# Reshaping a minibinder against a putative thymidylate synthase

The target was a putative thymidylate synthase from the archaeon Methanocaldococcus jannaschii.

Target sequence: MLCIKKPSVASAFNELIPKILKDGEVVETEFEERTKEIRNTIIEITNPKLKKVPEKYPLGEKAVEEYTKNLLYGSKNVFSYDYHQRLFEYPYADEKINQIDYIIEKLNQQKNSRRAVAITWNPKIDIEVSRDERGSVPCLQLVQFLIRNGKLYQTVIFRSNDALLAFVSNAIGLITLGEYIAKKVGVGYGTYTHHAISMHIYVDRDFDYIKKYFPECLKYLW

Starting minibinder, 66 residues with three helices: MKLTDDEIRKKARKFLKKFYKKVGNKEIFKSLYELIKKEFSDDDDDDLEKIFKEAIILILFLINSE

The site on the target included a helical stretch from K62 to N70, a loop carrying N77, F79 and Y81, and mixed polar and aromatic surfaces around F31, E33, R159 and R205. All structures and binding effects described here were computed by a predictive model, and none was measured in a laboratory. Each variant was compared with the parent, meaning the best design up to that point. Substitutions always refer to the binder.

## The binder's helices and loops

The first variant combined D6Q in helix 1, V23L in the following loop and K30R in helix 2. The starting design could not be placed reliably on the target, so the old residues had no assignable partners. Predicted binding was essentially unchanged, the placement stayed uncertain, and the parent was kept.

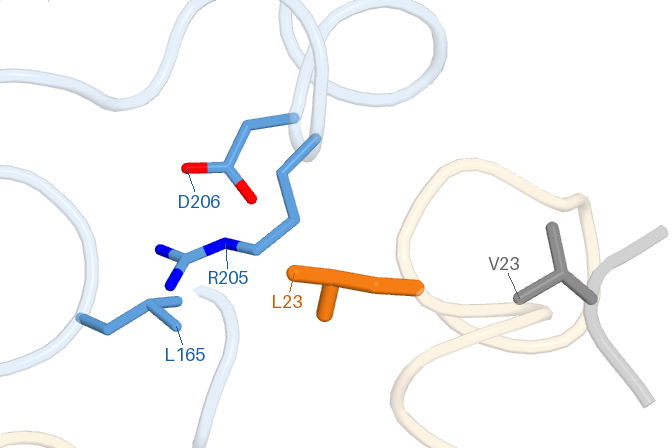
V23L is shown near target L165, R205 and D206, with the old binder laid onto the new pose, the old side chain gray, the new one orange and target residues blue. Only one of the repeated predictions is pictured each time, with dashes for its possible hydrogen bonds; only those that persist from model to model count as bonds in the text.

Next, R9F in helix 1 and F61Q in helix 3 replaced residues whose partners were equally unknown. The pair made little difference to predicted binding and was dropped. No dependable binding mode emerged.

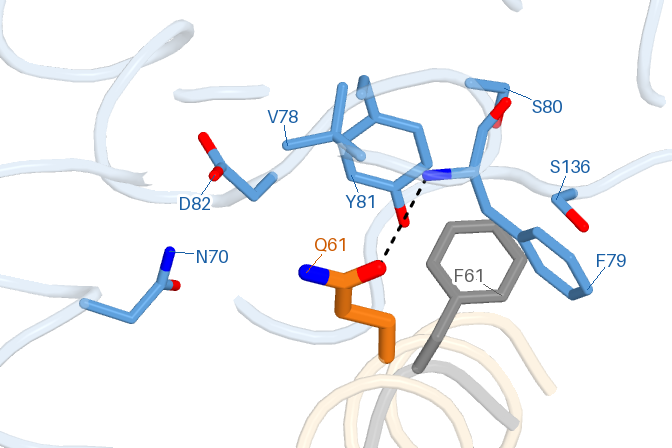
F61Q is shown with target F79, Y81 and S136.

L16Q in helix 1, V23E in the loop and S65A in helix 3 were tried on the same unplaced parent. Together they were predicted to weaken binding and were discarded. Without a trustworthy complex, contacts could not explain why.

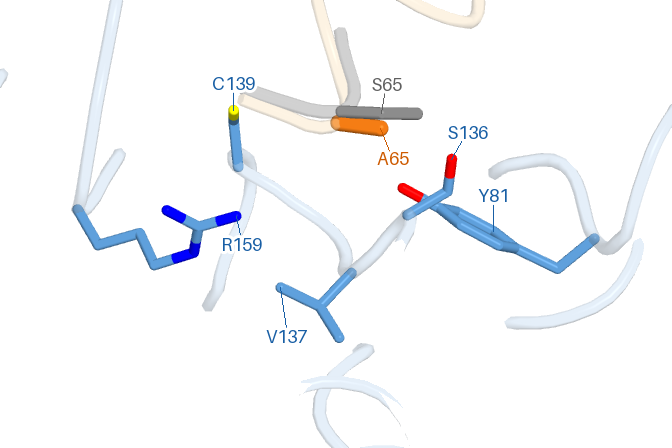
S65A is shown with target S136, C139 and R159.

N25K and E27I changed the loop after helix 1, while E66R reversed the charge of the terminal side chain. None of the old residues had known contacts. Predicted binding was stronger, and this variant became the parent.

The binder now had a defined position. Its R66 lay against target F31, formed a salt bridge with target E33 and made a backbone hydrogen bond to target R159, although it sat near the positive target R205. Binder I27 rested on target R205, while K25 only grazed target R205 and D208. Replacing an acid with a base near target E33 plausibly turned repulsion into attraction, but the three substitutions were not tested separately.

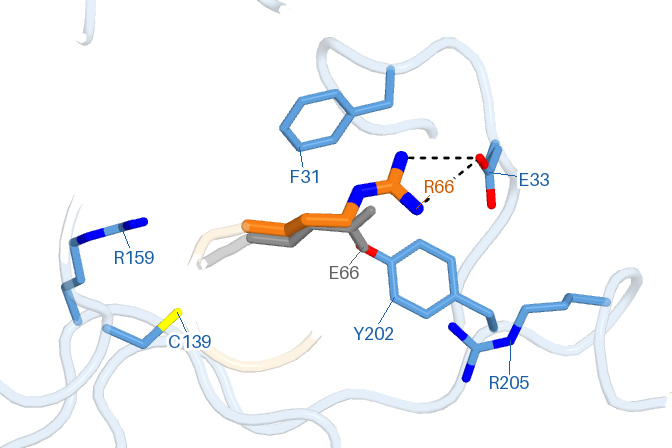
E66R is shown with target F31, E33, R159 and R205.

## Along the target's K62 helix and N77 loop

E49F and F52Q altered helix 3, where E49 had formed a salt bridge with target K62 and F52 had leaned on the same lysine. Predicted binding stayed about level, so the parent remained. F49 found no lasting partner and Q52 hardly reached the lysine. Either these contacts mattered little, or shifts elsewhere, including a hydrogen bond from binder Y20 to target E33, made up for them.

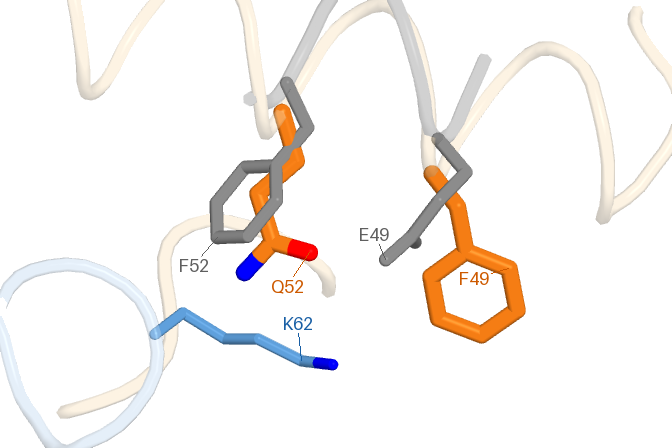
F52Q and E49F are shown beside target K62.

R9F was then paired with I28D in the loop. R9 had rested against target N77, and I28 had no stable contact. The pair was predicted to improve binding slightly and was carried forward. F9 still met target N77, D28 brushed target Y209, and binder D5 gained a salt bridge to target K76 as binder K53 lost one to target E66. An aromatic ring may suit this target loop once the binder is seated, which would fit the lack of benefit in the earlier R9F variant.

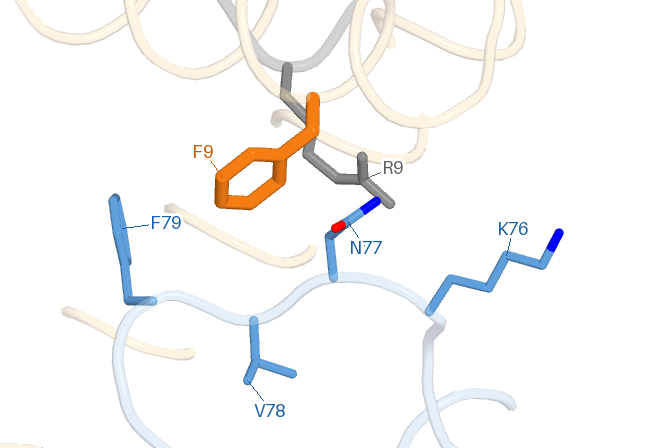
R9F is shown with target K76, N77, V78 and F79.

R13S shortened a helix 1 residue that had lain against target F79, and I57L reshaped a helix 3 residue that had only skimmed target E66, N70 and S75. This variant was predicted to strengthen binding and replaced the parent. S13 made no persistent contact, but L57 settled against target E66 and N70. Leucine branches farther from the backbone than isoleucine and may have fitted better, although R13S could also have contributed.

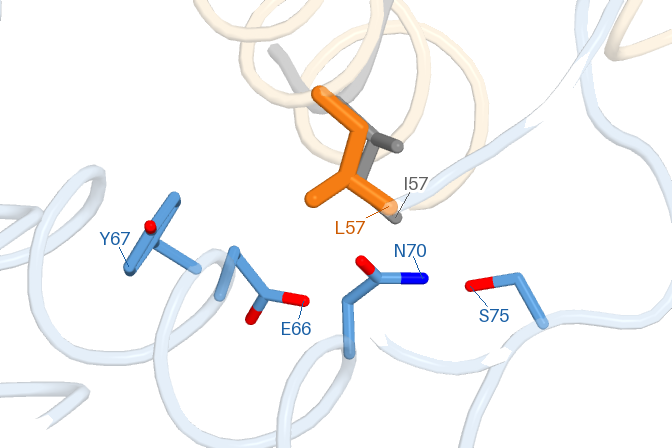
I57L is shown with target E66, Y67, N70 and S75.

## The binder's connecting loop and third helix

K25R changed a single loop residue, a lysine at the fringe of target D204 and R205. Predicted binding was probably weaker, and lysine was retained. R25 pressed against target R205, bringing positive charges together. That repulsion may have been costly, as may the loss of the salt bridge from binder D5 to target K76.

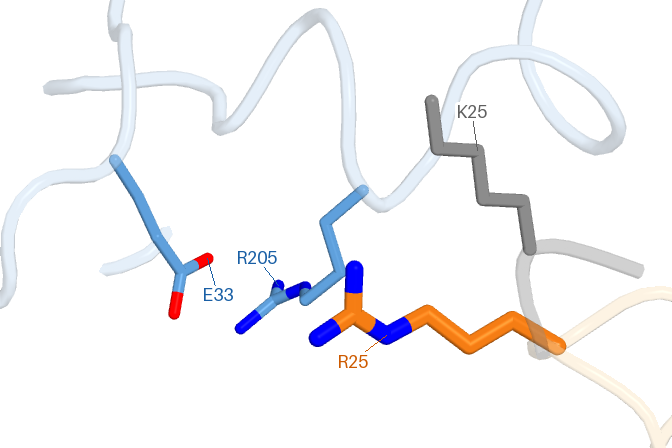
K25R is shown with target E33 and R205, with the old binder laid onto the new pose.

K25W replaced the same lysine, alongside L57S and F61G in helix 3. L57 had contacted target E66 and N70, and F61 had nestled among target F79, Y81 and S136. The combination was predicted to impair binding and was set aside. W25 lay against target R205 and S57 hydrogen-bonded to target N70, but G61 had no steady partner. Lost packing along helix 3 was a likely cause, and glycine also tends to destabilize helices.

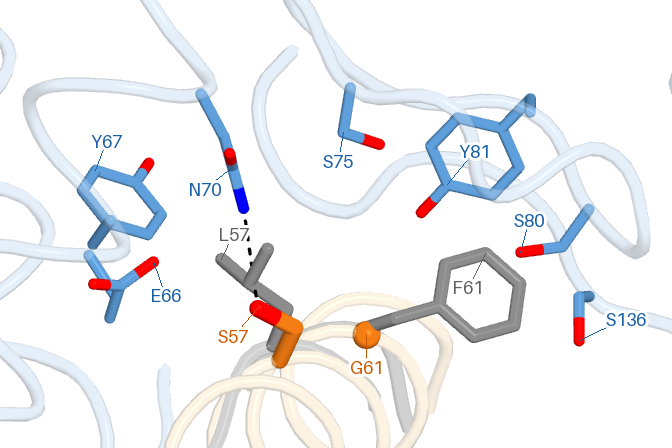
L57S and F61G are shown with target E66, N70, Y81 and S136.

F52Y added a hydroxyl to the helix 3 ring that rested on target K62. On its own it was predicted to strengthen binding, and it entered the parent. Y52 met the same lysine, while binder K25 gained contact with target R205 and binder L62 with target F79. No new hydrogen bond to the target appeared, so the local contacts did not explain the gain.

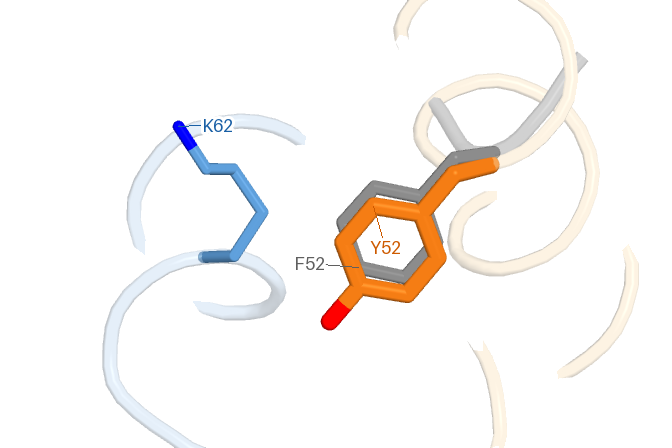
F52Y is shown beside target K62.

## The binder's C-terminal end and the start of helix 2

K26E, N64L and R66N came together. Loop residue K26 had only brushed target D204 and R205. N64, near the end of helix 3, had hydrogen-bonded to target N170 and made backbone hydrogen bonds with target Y83 and C139. R66 had paired with target E33 and lain against target F31 and Y202. Predicted binding was far weaker, and the parent stood.

L64 touched target Y67 and Y83 but lacked the asparagine's hydrogen bonds. N66 kept contact with target F31 without the salt bridge, and E26 put a negative charge beside target D208. Each change offered a plausible penalty, and their shares could not be separated.

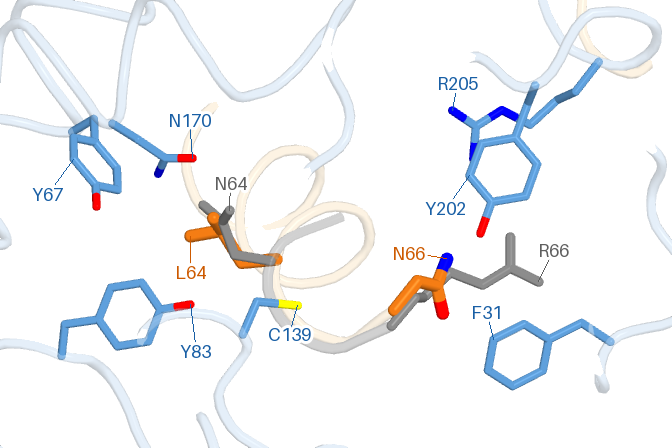
N64L and R66N are shown with target F31, Y83, C139 and N170.

Another variant combined L16V in helix 1, K26I in the loop and F29A in helix 2. L16 had no regular partner and K26 was peripheral, whereas F29 had covered target P58, L59 and L165. Predicted binding was slightly stronger, and all three were kept. V16 and I26 made no stable contacts, but the backbone of A29 hydrogen-bonded to that of target P58. The smaller side chain may have let the main chains approach, offsetting the lost ring.

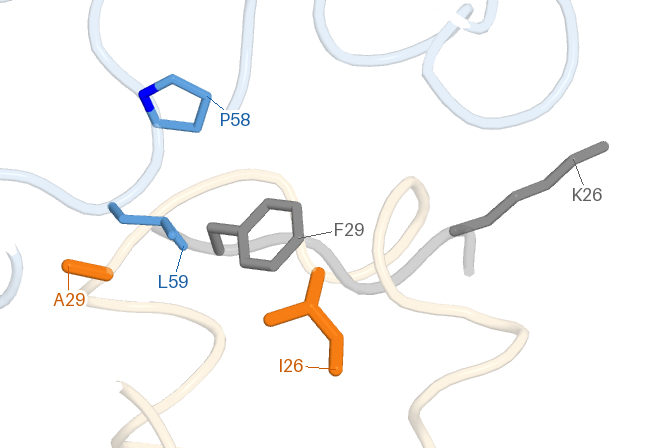
F29A and K26I are shown with target P58 and L59, with the old binder laid onto the new pose.

S65E and R66Y altered the binder's tip, where S65 had hydrogen-bonded to target S136 and R66 had bridged to target E33. They were predicted to weaken binding and were not adopted. E65 still bonded to target S136, while Y66 lay on target F31 and bonded to the backbone of target R134. As with R66N, the salt bridge vanished, suggesting that neutral hydrogen bonds were a poor replacement, though neither variant isolated position 66.

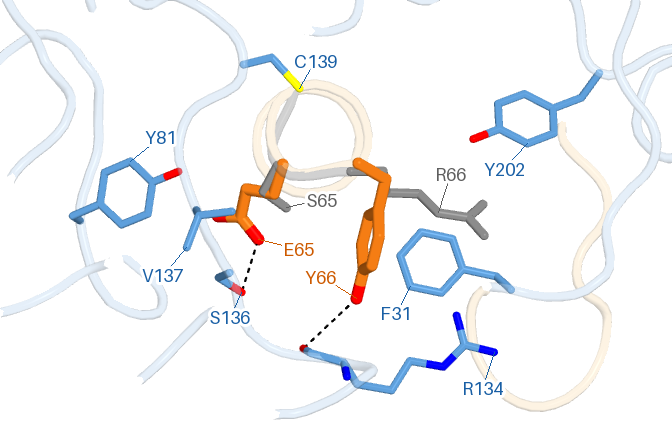
R66Y and S65E are shown with target F31, Y81, R134 and S136.

## Around the target's F79 and Y81

F9S and F61M replaced rings in helices 1 and 3. F9 had spanned target N77, V78 and F79, and F61 had met target F79, Y81 and S136. Predicted binding was weaker, so both phenylalanines stayed. S9 scarcely reached target N77, and M61 kept the aromatic partners but lost target S136. Reduced coverage of this target loop probably contributed.

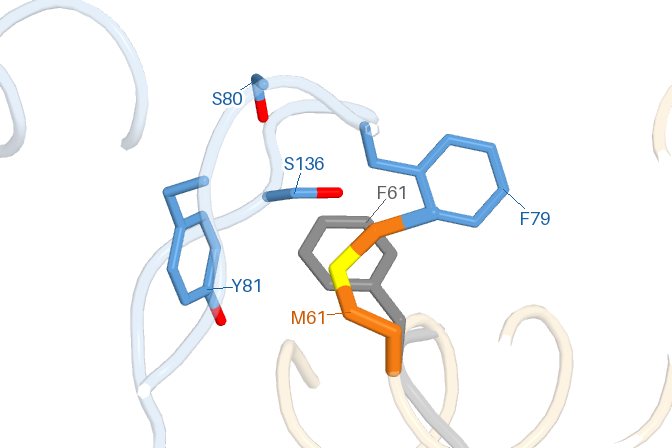
F61M is shown with target F79, S80, Y81 and S136.

F61E replaced that same helix 3 ring, together with I27S at a loop residue in light contact with target P58, Y209, K212 and Y213. Predicted binding hardly moved, and the parent was retained. E61 lay against target V78 and F79 and hydrogen-bonded to the backbone of target F79, S80 and Y81, while S27 made a backbone hydrogen bond to target Y213. A carboxylate accepting bonds from backbone amides may thus have compensated for the ring.

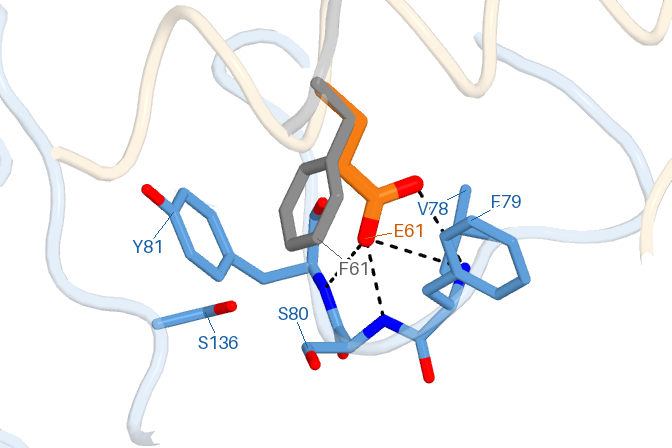
F61E is shown with target V78, F79, S80 and Y81.

## Near the target's R205 and K62

G24P changed a loop glycine that had grazed target R205 and D206, and Y52F removed the hydroxyl from the ring on target K62. The pair was predicted to improve binding and became the parent. P24 had no lasting contact and F52 only skimmed the lysine, but binder K25 and I26 now met target D208, and binder I27 met target L165. Since tyrosine had been favored when tested alone, stiffening of the loop by proline was the likelier explanation, though G24P was never tried by itself.

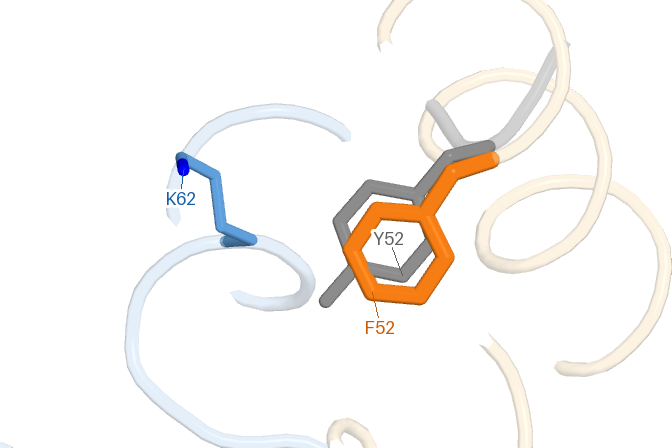
Y52F is shown beside target K62.

V23G removed a loop side chain that had rested on target R205, and K53N shortened a helix 3 residue lying across target K62 and E66. Predicted binding was much the same, and neither was kept. G23 lost its contact, while N53 retained both partners. Binder I26 shifted onto target P58, L165 and R205, perhaps compensating for the valine.

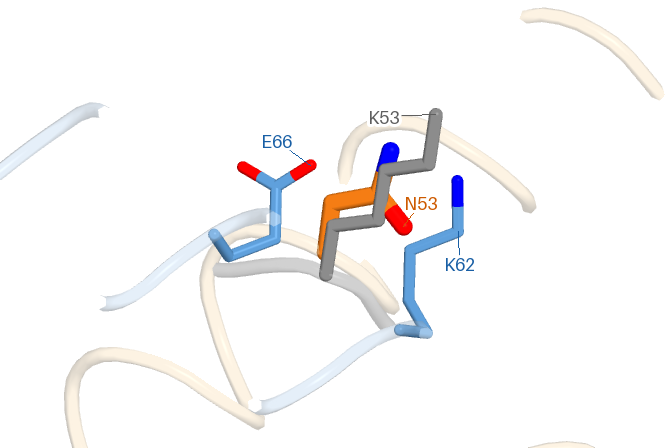
K53N is shown with target K62 and E66.

## The interface as a whole

The best design was the variant that introduced G24P and restored F52. Relative to the start it carried R9F, R13S, L16V, G24P, N25K, K26I, E27I, I28D, F29A, I57L and E66R. Its predicted binding was far stronger, and its interface was modelled with confidence.

Final sequence: MKLTDDEIFKKASKFVKKFYKKVPKIIDAKSLYELIKKEFSDDDDDDLEKIFKEAILLILFLINSR

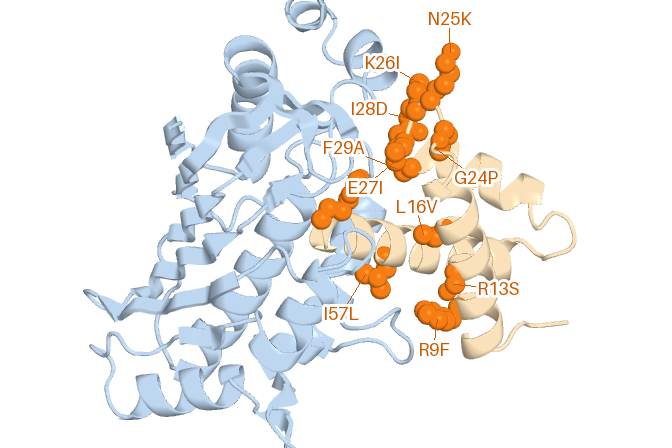
The final complex is shown with the target pale blue, the binder pale orange and side chains that differ from the start as orange spheres.

The predictions favored a binder resting mainly on helix 3, with nonpolar L57, L60, F61 and I63 leading to a polar tip. There they preferred asparagine at 64, hydrogen-bonded to target N170, serine at 65 beside target S136, and arginine at 66, paired with target E33. The target's F79 loop was well served by aromatic rings at binder positions 9 and 61, although a hydrogen-bonding glutamate appeared tolerable at 61. Proline at 24 and alanine at 29 accompanied gains in and beside the connecting loop, while positions 49 and 53 seemed permissive.

Most of these preferences were inferred from combined substitutions. Within that limit, the predictions argued against shrinking positions 9, 57 and 61 to very small side chains, giving up the polar interactions at 64 and 66, and pressing additional like charges against target R205 or D208.